Nanobody side chains against a STAS domain protein

A leucine on one helix of the target, a STAS domain-containing protein from Magnetospirillum, lay where the nanobody's binding loops and framework came together. Everything said here about binding was deduced from computed structures, with no experiment behind it.

The target sequence: MQYKVQNDGNIALVVLEGQLDFSANDTFEKLLDTLKSSKPAKLVFDLSGLTTIDSVGLGLLYIASEDLQGVPVVLRNPQGYVARLLDLTDASKMFQIERM

The starting nanobody: QVQLVESGGGLVQAGDSLRLSCAASGRTESIGVMGWFRQAPGKERERVASIFTDGLWIDYADSVKGRFTISRDNAKRTLYLQMNTLKPEDTAVYYCAALARTGSLYWGQGTQVTVSS

Folding the sequences together gives this model.
Amino acid sequence: MQYKVQNDGNIALVVLEGQLDFSANDTFEKLLDTLKSSKPAKLVFDLSGLTTIDSVGLGLLYIASEDLQGVPVVLRNPQGYVARLLDLTDASKMFQIERM
Amino acid sequence: QVQLVESGGGLVQAGDSLRLSCAASGRTESIGVMGWFRQAPGKERERVASIFTDGLWIDYADSVKGRFTISRDNAKRTLYLQMNTLKPEDTAVYYCAALARTGSLYWGQGTQVTVSS
């Protein structure tokens, strides 16, 4: 998994690419440290480059929302398998899902 | 390439229990997520419960949490829904769904559950 953090004012836009699964755990932990230090008012994960997600990956997104208490977390532009997985697991009850 | 067949539905009284089964056949090794959905007459299909096939994550709709239990027998390729303390509002056709890592989404033909008061 690779990521880029793009700040737009007080909004952190995180562009994710590749596979959000157990192998991403160390990379995601470093990402969270960066996000906690920047203290954004809103966090957006752009999922347009994400090819797969599993139970560990979904759990990592949940950890991000807990670690950044009170910060809205938005999942943007999931594609293909990732989009269907988010629908099948009803992730919208935990996250705002945007399609643009 | 994947076939899903539900069974175990029926007519029961409020407060009763039922166990639904969903037998999966075909090329099931690519399935990453399975779930139960239901559709009552005149209503949209709603999610009841979801499970990852790795066994690490399970989630329920609020309306069934604490009463229903989803489980899977990997060896038998069978998904279960144990439904306890059934209520008339649980009356619906229950569908099994499976999502392959290829992106293909498969549905069973459904099994009727009717709960009389």
């Amino acid at each position: 998994m690779q990521y880029k953090v793009q700040n737009d004012g007080n909004i952190a836009l995180v562009v994710l690419e590749g596979q959000l699964d157990f192998s991403a755990n160390d990379t995601f932990e470093k990402l969270l440290d960066t996000l906690k230090s920047s203290k954004p008012a809103k966090l957006v994960f752009d999922l347009s480059g994400l090819t797969t997600i599993d139970s560990v990956g979904l759990g990592l997104l949940y950890i991000a929302s807990e670690d950044l208490q009170g910060v809205p977390v938005v999942l943007r532009n999931p594609q293909g398998y990732v989009a269907r997985l988010l629908d099948l697991t009803d992730a919208s009850k935990m996250f705002q899902i945007e399609r643009m | 390439q994947v076939q899903l067949v539900e069974s175990g539905g029926g007519l029961v009284q409020a407060g009763d229990s039922l166990r639904l089964s969903c037998a999966a056949s075909g090329r099931t090794e690519s399935i990453g997520v399975m779930g139960w959905f239901r559709q009552a007459p005149g209503k949209e299909r709603e999610r009841v419960a979801s499970i990852f096939t790795d066994g690490l994550w399970i989630d329920y709709a609020d309306s069934v949490k604490g009463r229903f239990t989803i489980s899977r027998d990997n060896a038998k390729r069978t998904l279960y829904l144990q439904m306890n303390t059934l209520k008339p509002e649980d009356t619906a056709v229950y569908y099994c769904a499976a999502l392959a890592r290829t992106g293909s989404l498969y549905w069973g033909q459904g099994t009727q559950v009717t709960v009389s008061s």

Residues are numbered sequentially along each chain, not by an antibody scheme. That leucine was target Leu88, whose helix also carried Tyr81, Arg84, Leu85 and Thr89. The binder's CDR1 and CDR3 loops lay against this helix, while CDR2 also reached target Asp54, Ser55, Leu58 and Lys93. Each step changed the binder and was compared with the parent, the best design up to then.

The first step combined Ser50Arg and Leu56Phe in CDR2 with Ala97Val and Ser104Lys in CDR3, and the modelled interface deteriorated sharply. Ser50 had hydrogen-bonded to the backbone of target Leu88, while the other positions only grazed the target. No reliable pose emerged. Every replacement was larger, so crowding was plausible, but no single change could be blamed.

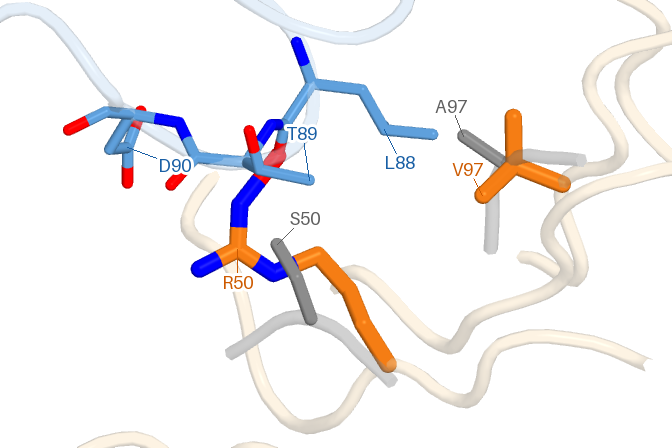
Ser50Arg and Ala97Val near target Leu88, Thr89 and Asp90, with old side chains in gray, new ones in orange and target residues in blue. These views use one predicted model apiece and draw its polar contacts as dashes; a bond that most other predictions lack is treated as absent in the text.

With Leu105Asp, in CDR3, the modelled interface deteriorated. Leu105 had rested against target Leu88, and the variant could not be placed with confidence. A short, charged side chain was probably a poor substitute in a contact between two leucines.

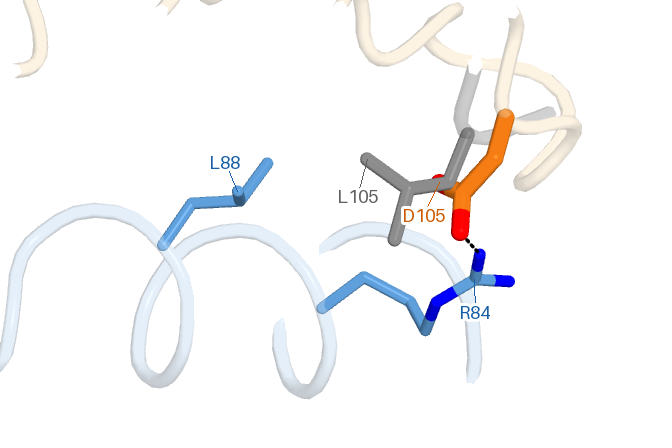
Leu105Asp beside target Arg84 and Leu88.

Thr102Asp, also in CDR3, improved the modelled interface and gave a new parent. Neither threonine nor aspartate made a lasting contact with the target, so the contacts did not explain the gain.

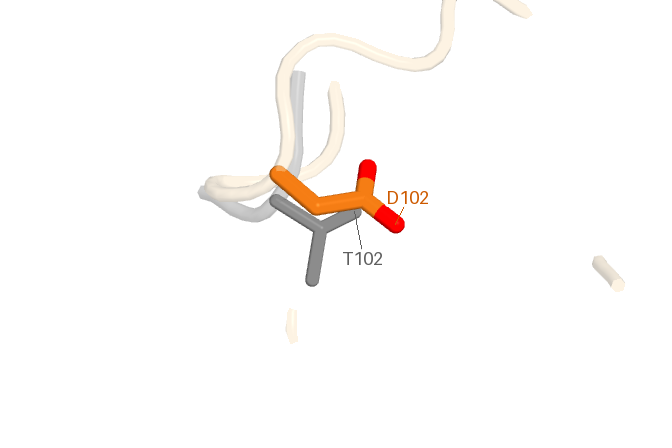
Thr102Asp, with no target residue close enough to be drawn.

Next came Ile31Leu and Val33Leu in CDR1, Ser50Asn and Arg101Trp. The modelled interface improved, and all four were carried forward. Residue 31 stayed clear of the target. Leu33 lay against target Leu88 and Thr89, where valine had met Leu85 and Leu88, and Asn50 preserved the hydrogen bond to the Leu88 backbone. Arg101 had only brushed target Tyr81, but the broad tryptophan ring packed against both Tyr81 and Asp54.

Binder Leu99 and Trp107 also gained contact with target Leu88, while binder Phe52 left Thr89 and binder Asp59 lost its salt bridge to Lys93. The added packing may have outweighed those losses, though this step could not divide the credit.

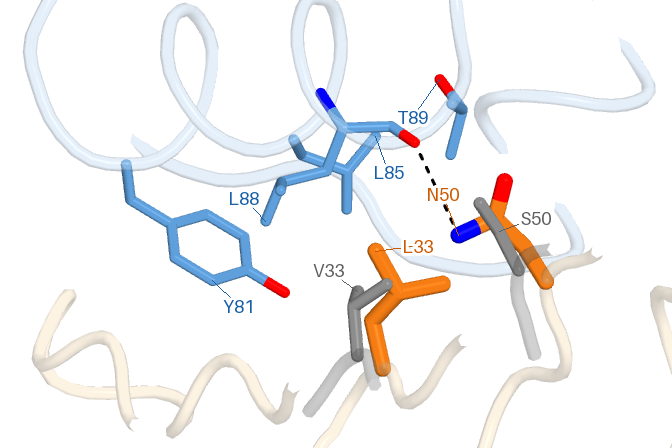
Val33Leu and Ser50Asn among target Tyr81, Leu85, Leu88 and Thr89.

Asn50Ser, Asp54Ser, Trp57Asn and Ala100Tyr together made the modelled interface deteriorate severely, leaving no trustworthy pose. In the parent, binder Asp54 had hydrogen-bonded to target Ser55, and Trp57 had covered target Ser55, Leu58 and Thr89. Serine had already served at position 50, and Ala100 had hardly met the target. Losing the large ring was one plausible cause among several.

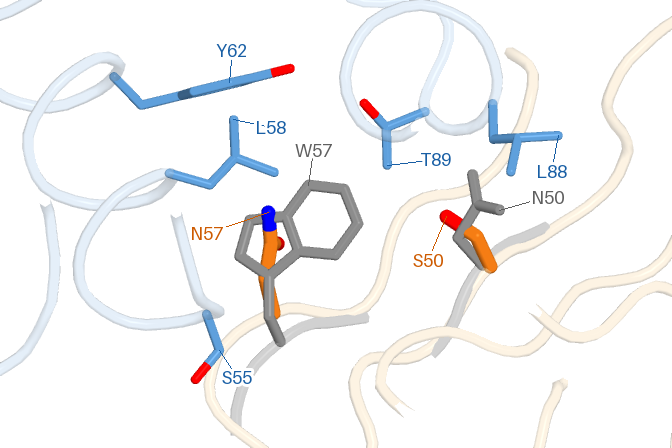
Trp57Asn and Asn50Ser, laid onto the parent's pose, near target Ser55, Leu58, Tyr62, Leu88 and Thr89.

The modelled interface improved under Gly32Ser and Trp101Phe, and this pair entered the parent. Glycine had offered the target no steady contact, whereas Ser32 packed against target Tyr81 and hydrogen-bonded to it. The smaller Phe101 gave up target Asp54 and only skimmed Tyr81. The salt bridge from binder Asp59 to target Lys93 returned. The contacts pointed toward the serine, but the pair had not been separated.

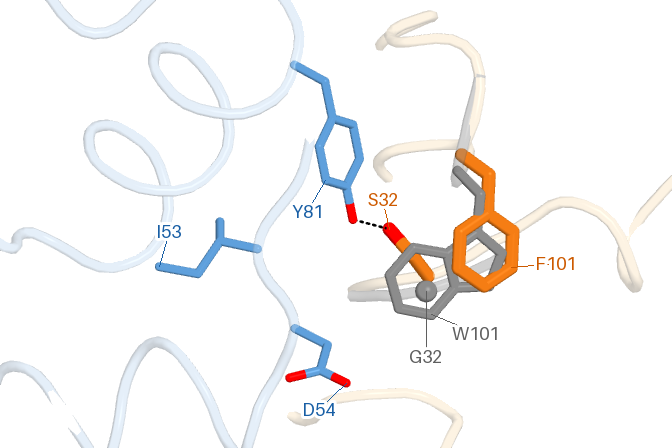
Trp101Phe and Gly32Ser near target Ile53, Asp54 and Tyr81.

Asn50Pro, Phe52Asn, Asp59Thr and Leu99Tyr brought a steep deterioration of the modelled interface. The original residues had supplied a hydrogen bond to the target's backbone, aromatic packing on target Asp54, Ser55, Leu58 and Leu85, the salt bridge, and packing along the Leu88 helix. With so much disturbed and no dependable pose, the cause stayed open.

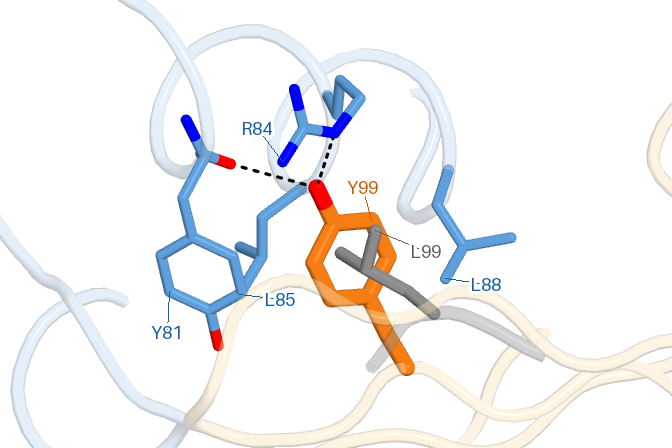
Leu99Tyr against target Tyr81, Arg84, Leu85 and Leu88.

Leu99Glu alone was enough to make the modelled interface deteriorate greatly. This CDR3 leucine had nestled among target Tyr81, Arg84, Leu85 and Leu88. Glutamate might in principle have paired with the arginine, but the complex had no convincing pose. Burying a charge in such oily surroundings was probably too costly.

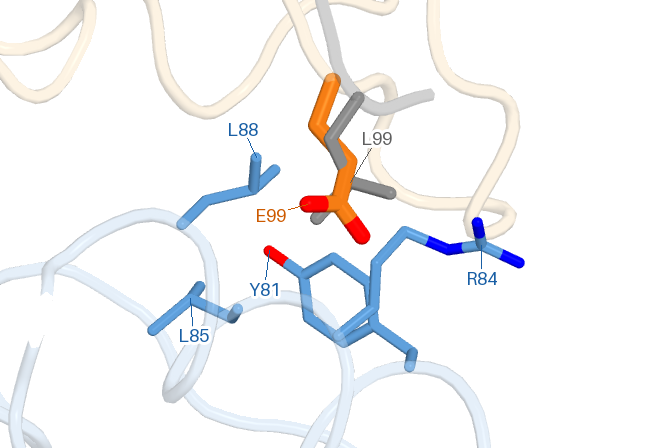
Leu99Glu among target Tyr81, Arg84, Leu85 and Leu88.

When Asn50Ile, Leu56Asn, Leu99Phe and Ser104Ala were made together, the modelled interface deteriorated markedly. Ile50, lacking a polar side chain, lost the hydrogen bond to the target's backbone. Phe99 kept the leucine's partners, and positions 56 and 104 remained peripheral. Binder Leu33 shifted from target Leu88 and Thr89 to Leu85, and Ser32 stopped packing on target Tyr81. Despite some new contacts elsewhere, the lost bond or a displaced CDR1 may have been responsible.

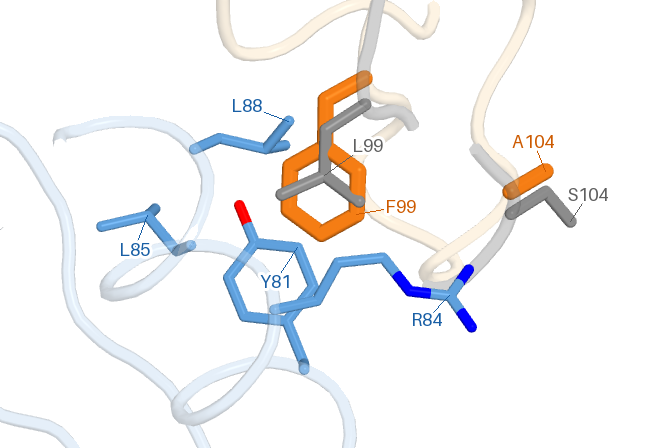
Leu99Phe and Ser104Ala near target Tyr81, Arg84, Leu85 and Leu88.

Leu33Ile left the modelled interface essentially unchanged, and the parent was retained. Isoleucine touched target Leu88 and Thr89 more lightly, and binder Leu99 lost its packing on Leu88. The position apparently tolerated a differently branched hydrophobic side chain of the same size.

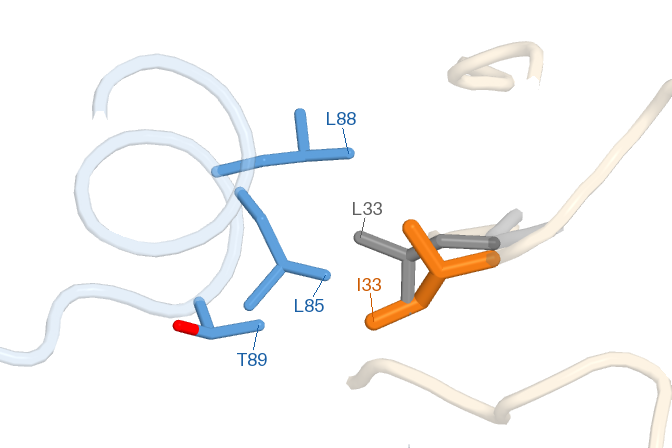
Leu33Ile beside target Leu85, Leu88 and Thr89.

Leu99Tyr, now on its own, caused the modelled interface to deteriorate badly. Tyrosine kept the leucine's partners and even added a hydrogen bond to the backbone of target Tyr81, while binder Phe52 regained target Thr89. However, binder Ser32 lost its packing on Tyr81, as it had in the Phe99 variant. A bulky ring here may have pushed its neighbors out of place, and extra contacts did not compensate.

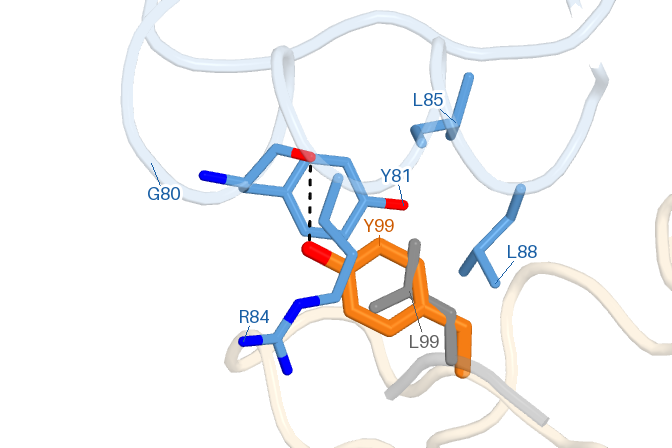
Leu99Tyr with target Gly80, Tyr81, Arg84, Leu85 and Leu88.

After Leu105His, the modelled interface deteriorated. Histidine lay against target Arg84 instead of Leu88. Together with the aspartate result, this suggested that position 105 served best as a nonpolar partner for the target's leucine.

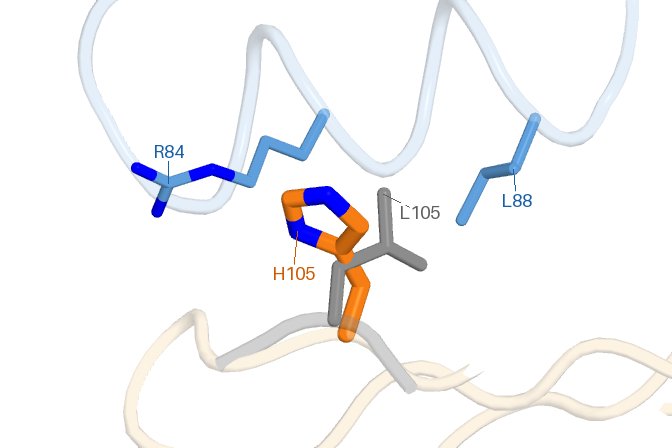
Leu105His near target Arg84 and Leu88.

The combination of Asn50Ser, Trp57Phe, Leu99Val and Gly103Asp made the modelled interface deteriorate heavily, and no pose was credible. The side chains at 50, 57 and 99 all shrank, which could have left gaps. Gly103, whose backbone had hydrogen-bonded to target Arg84, gained a side chain that may have restricted CDR3. These effects could not be told apart.

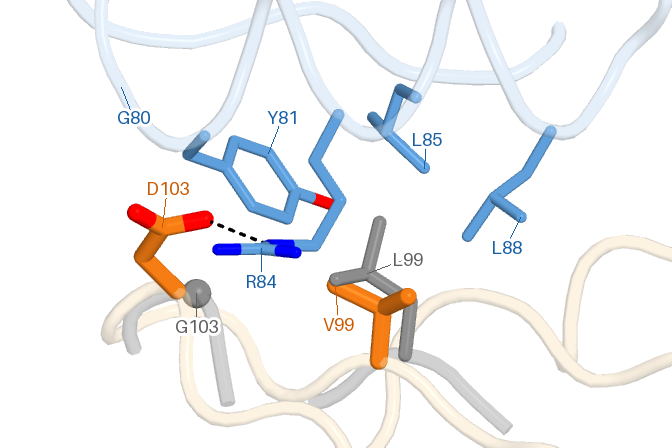
Leu99Val and Gly103Asp near target Gly80, Tyr81, Arg84, Leu85 and Leu88.

A large deterioration of the modelled interface followed Ser32Phe with Leu56Asn. Phe32 packed against target Tyr81 and Leu85, and binder Leu33 also reached Leu85, but the serine's hydrogen bond to Tyr81 was gone. Residue 56 grazed target Ser55 as before. The contacts cast suspicion on the ring, although Asn56 had appeared in an earlier losing design and could not be cleared.

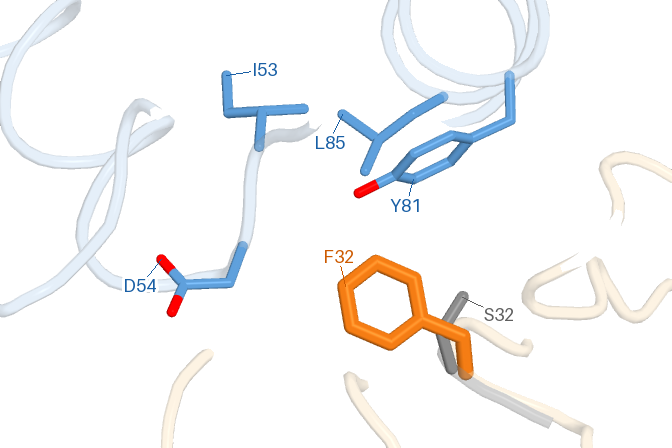
Ser32Phe near target Ile53, Asp54, Tyr81 and Leu85.

With Ser32Asp, Leu99Val, Phe101Arg and Gly103Asp, the modelled interface deteriorated strongly. Asp32 kept the serine's contacts, and Arg101 stayed at the edge of target Tyr81. Asp103 held the backbone hydrogen bond, formed a salt bridge with target Arg84 and packed on Gly80 and Tyr81. The shorter Val99, though, no longer packed on target Leu85, which binder Leu33 now touched, and binder Leu105 slid from Leu88 to Arg84. The new charge pair seemingly could not offset disturbed hydrophobic packing.

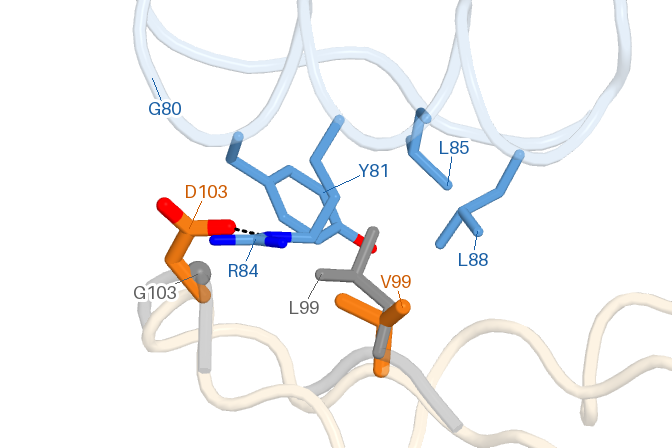
Leu99Val and Gly103Asp against target Gly80, Tyr81, Arg84, Leu85 and Leu88.

Phe101Trp improved the modelled interface and was adopted. The larger ring again covered target Asp54 and Tyr81, probably filling space that phenylalanine had left open. This also clarified the earlier pair of changes. The new parent outperformed the previous Trp101 parent and differed from it only by Gly32Ser, so the serine was a gain in its own right.

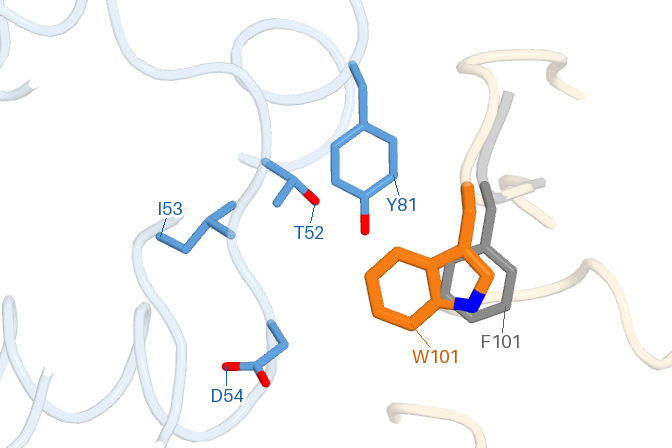
Phe101Trp beside target Thr52, Ile53, Asp54 and Tyr81.

Ser104Ala made no appreciable difference to the modelled interface, so the parent stood. Both residues merely skirted target Arg84, suggesting that the hydroxyl contributed little.

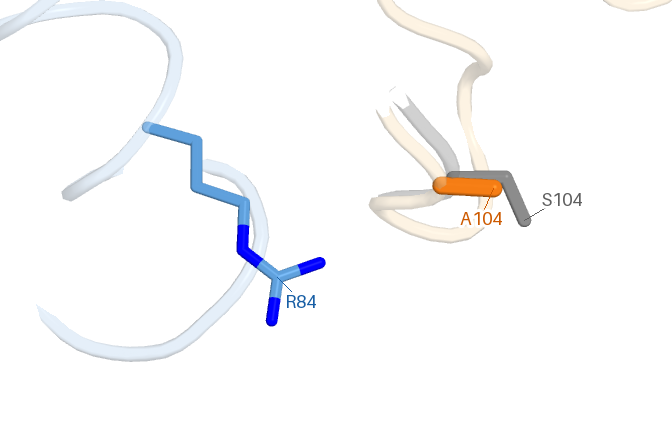
Ser104Ala beside target Arg84.

Under Leu33Ser, the modelled interface deteriorated drastically. Leucine had packed against target Leu88 and Thr89, whereas serine made only glancing contact with Leu85 and Leu88. Since valine and isoleucine had both been workable here, the likely deficit was hydrophobic bulk.

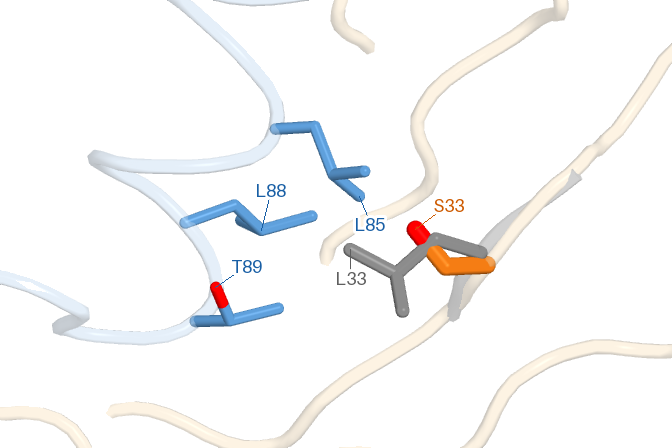
Leu33Ser near target Leu85, Leu88 and Thr89.

The best design overall was the parent produced by Phe101Trp. It carried Ile31Leu, Gly32Ser, Val33Leu, Ser50Asn, Arg101Trp and Thr102Asp, and its modelled interface was confidently placed and greatly improved over the start.

Its sequence: QVQLVESGGGLVQAGDSLRLSCAASGRTESLSLMGWFRQAPGKERERVANIFTDGLWIDYADSVKGRFTISRDNAKRTLYLQMNTLKPEDTAVYYCAALAWDGSLYWGQGTQVTVSS

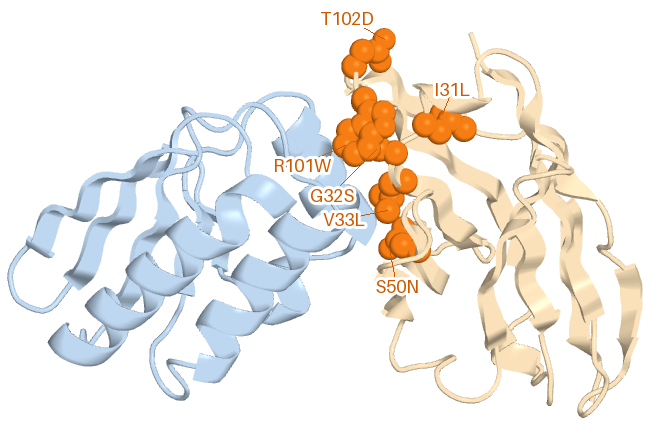
The whole final complex, with the target in pale blue, the binder in pale orange and the side chains that differ from the start as orange spheres.

The predictions favored a binder that surrounded target Leu88 and its helix with well-fitted nonpolar side chains: leucine at 99 and 105, and leucine or isoleucine at 33, backed by framework Phe37 and Trp107. Around target Tyr81 they favored a small hydrogen-bonding serine at 32 and a broad tryptophan at 101. Aspartate at 102 helped for reasons unseen, and 104 accepted serine or alanine.

Every parent also kept a small polar residue at 50 for the target's Leu88 backbone, Phe52 and Trp57 over target Leu58, binder Asp54 facing Ser55, Asp59 near Lys93, and Gly103 beside Arg84, though none of these was tested alone. The predictions disfavored charge or aromatic bulk at 99 and polar side chains at 33 or 105, and did not reward a new hydrogen bond or salt bridge that came with disturbed packing.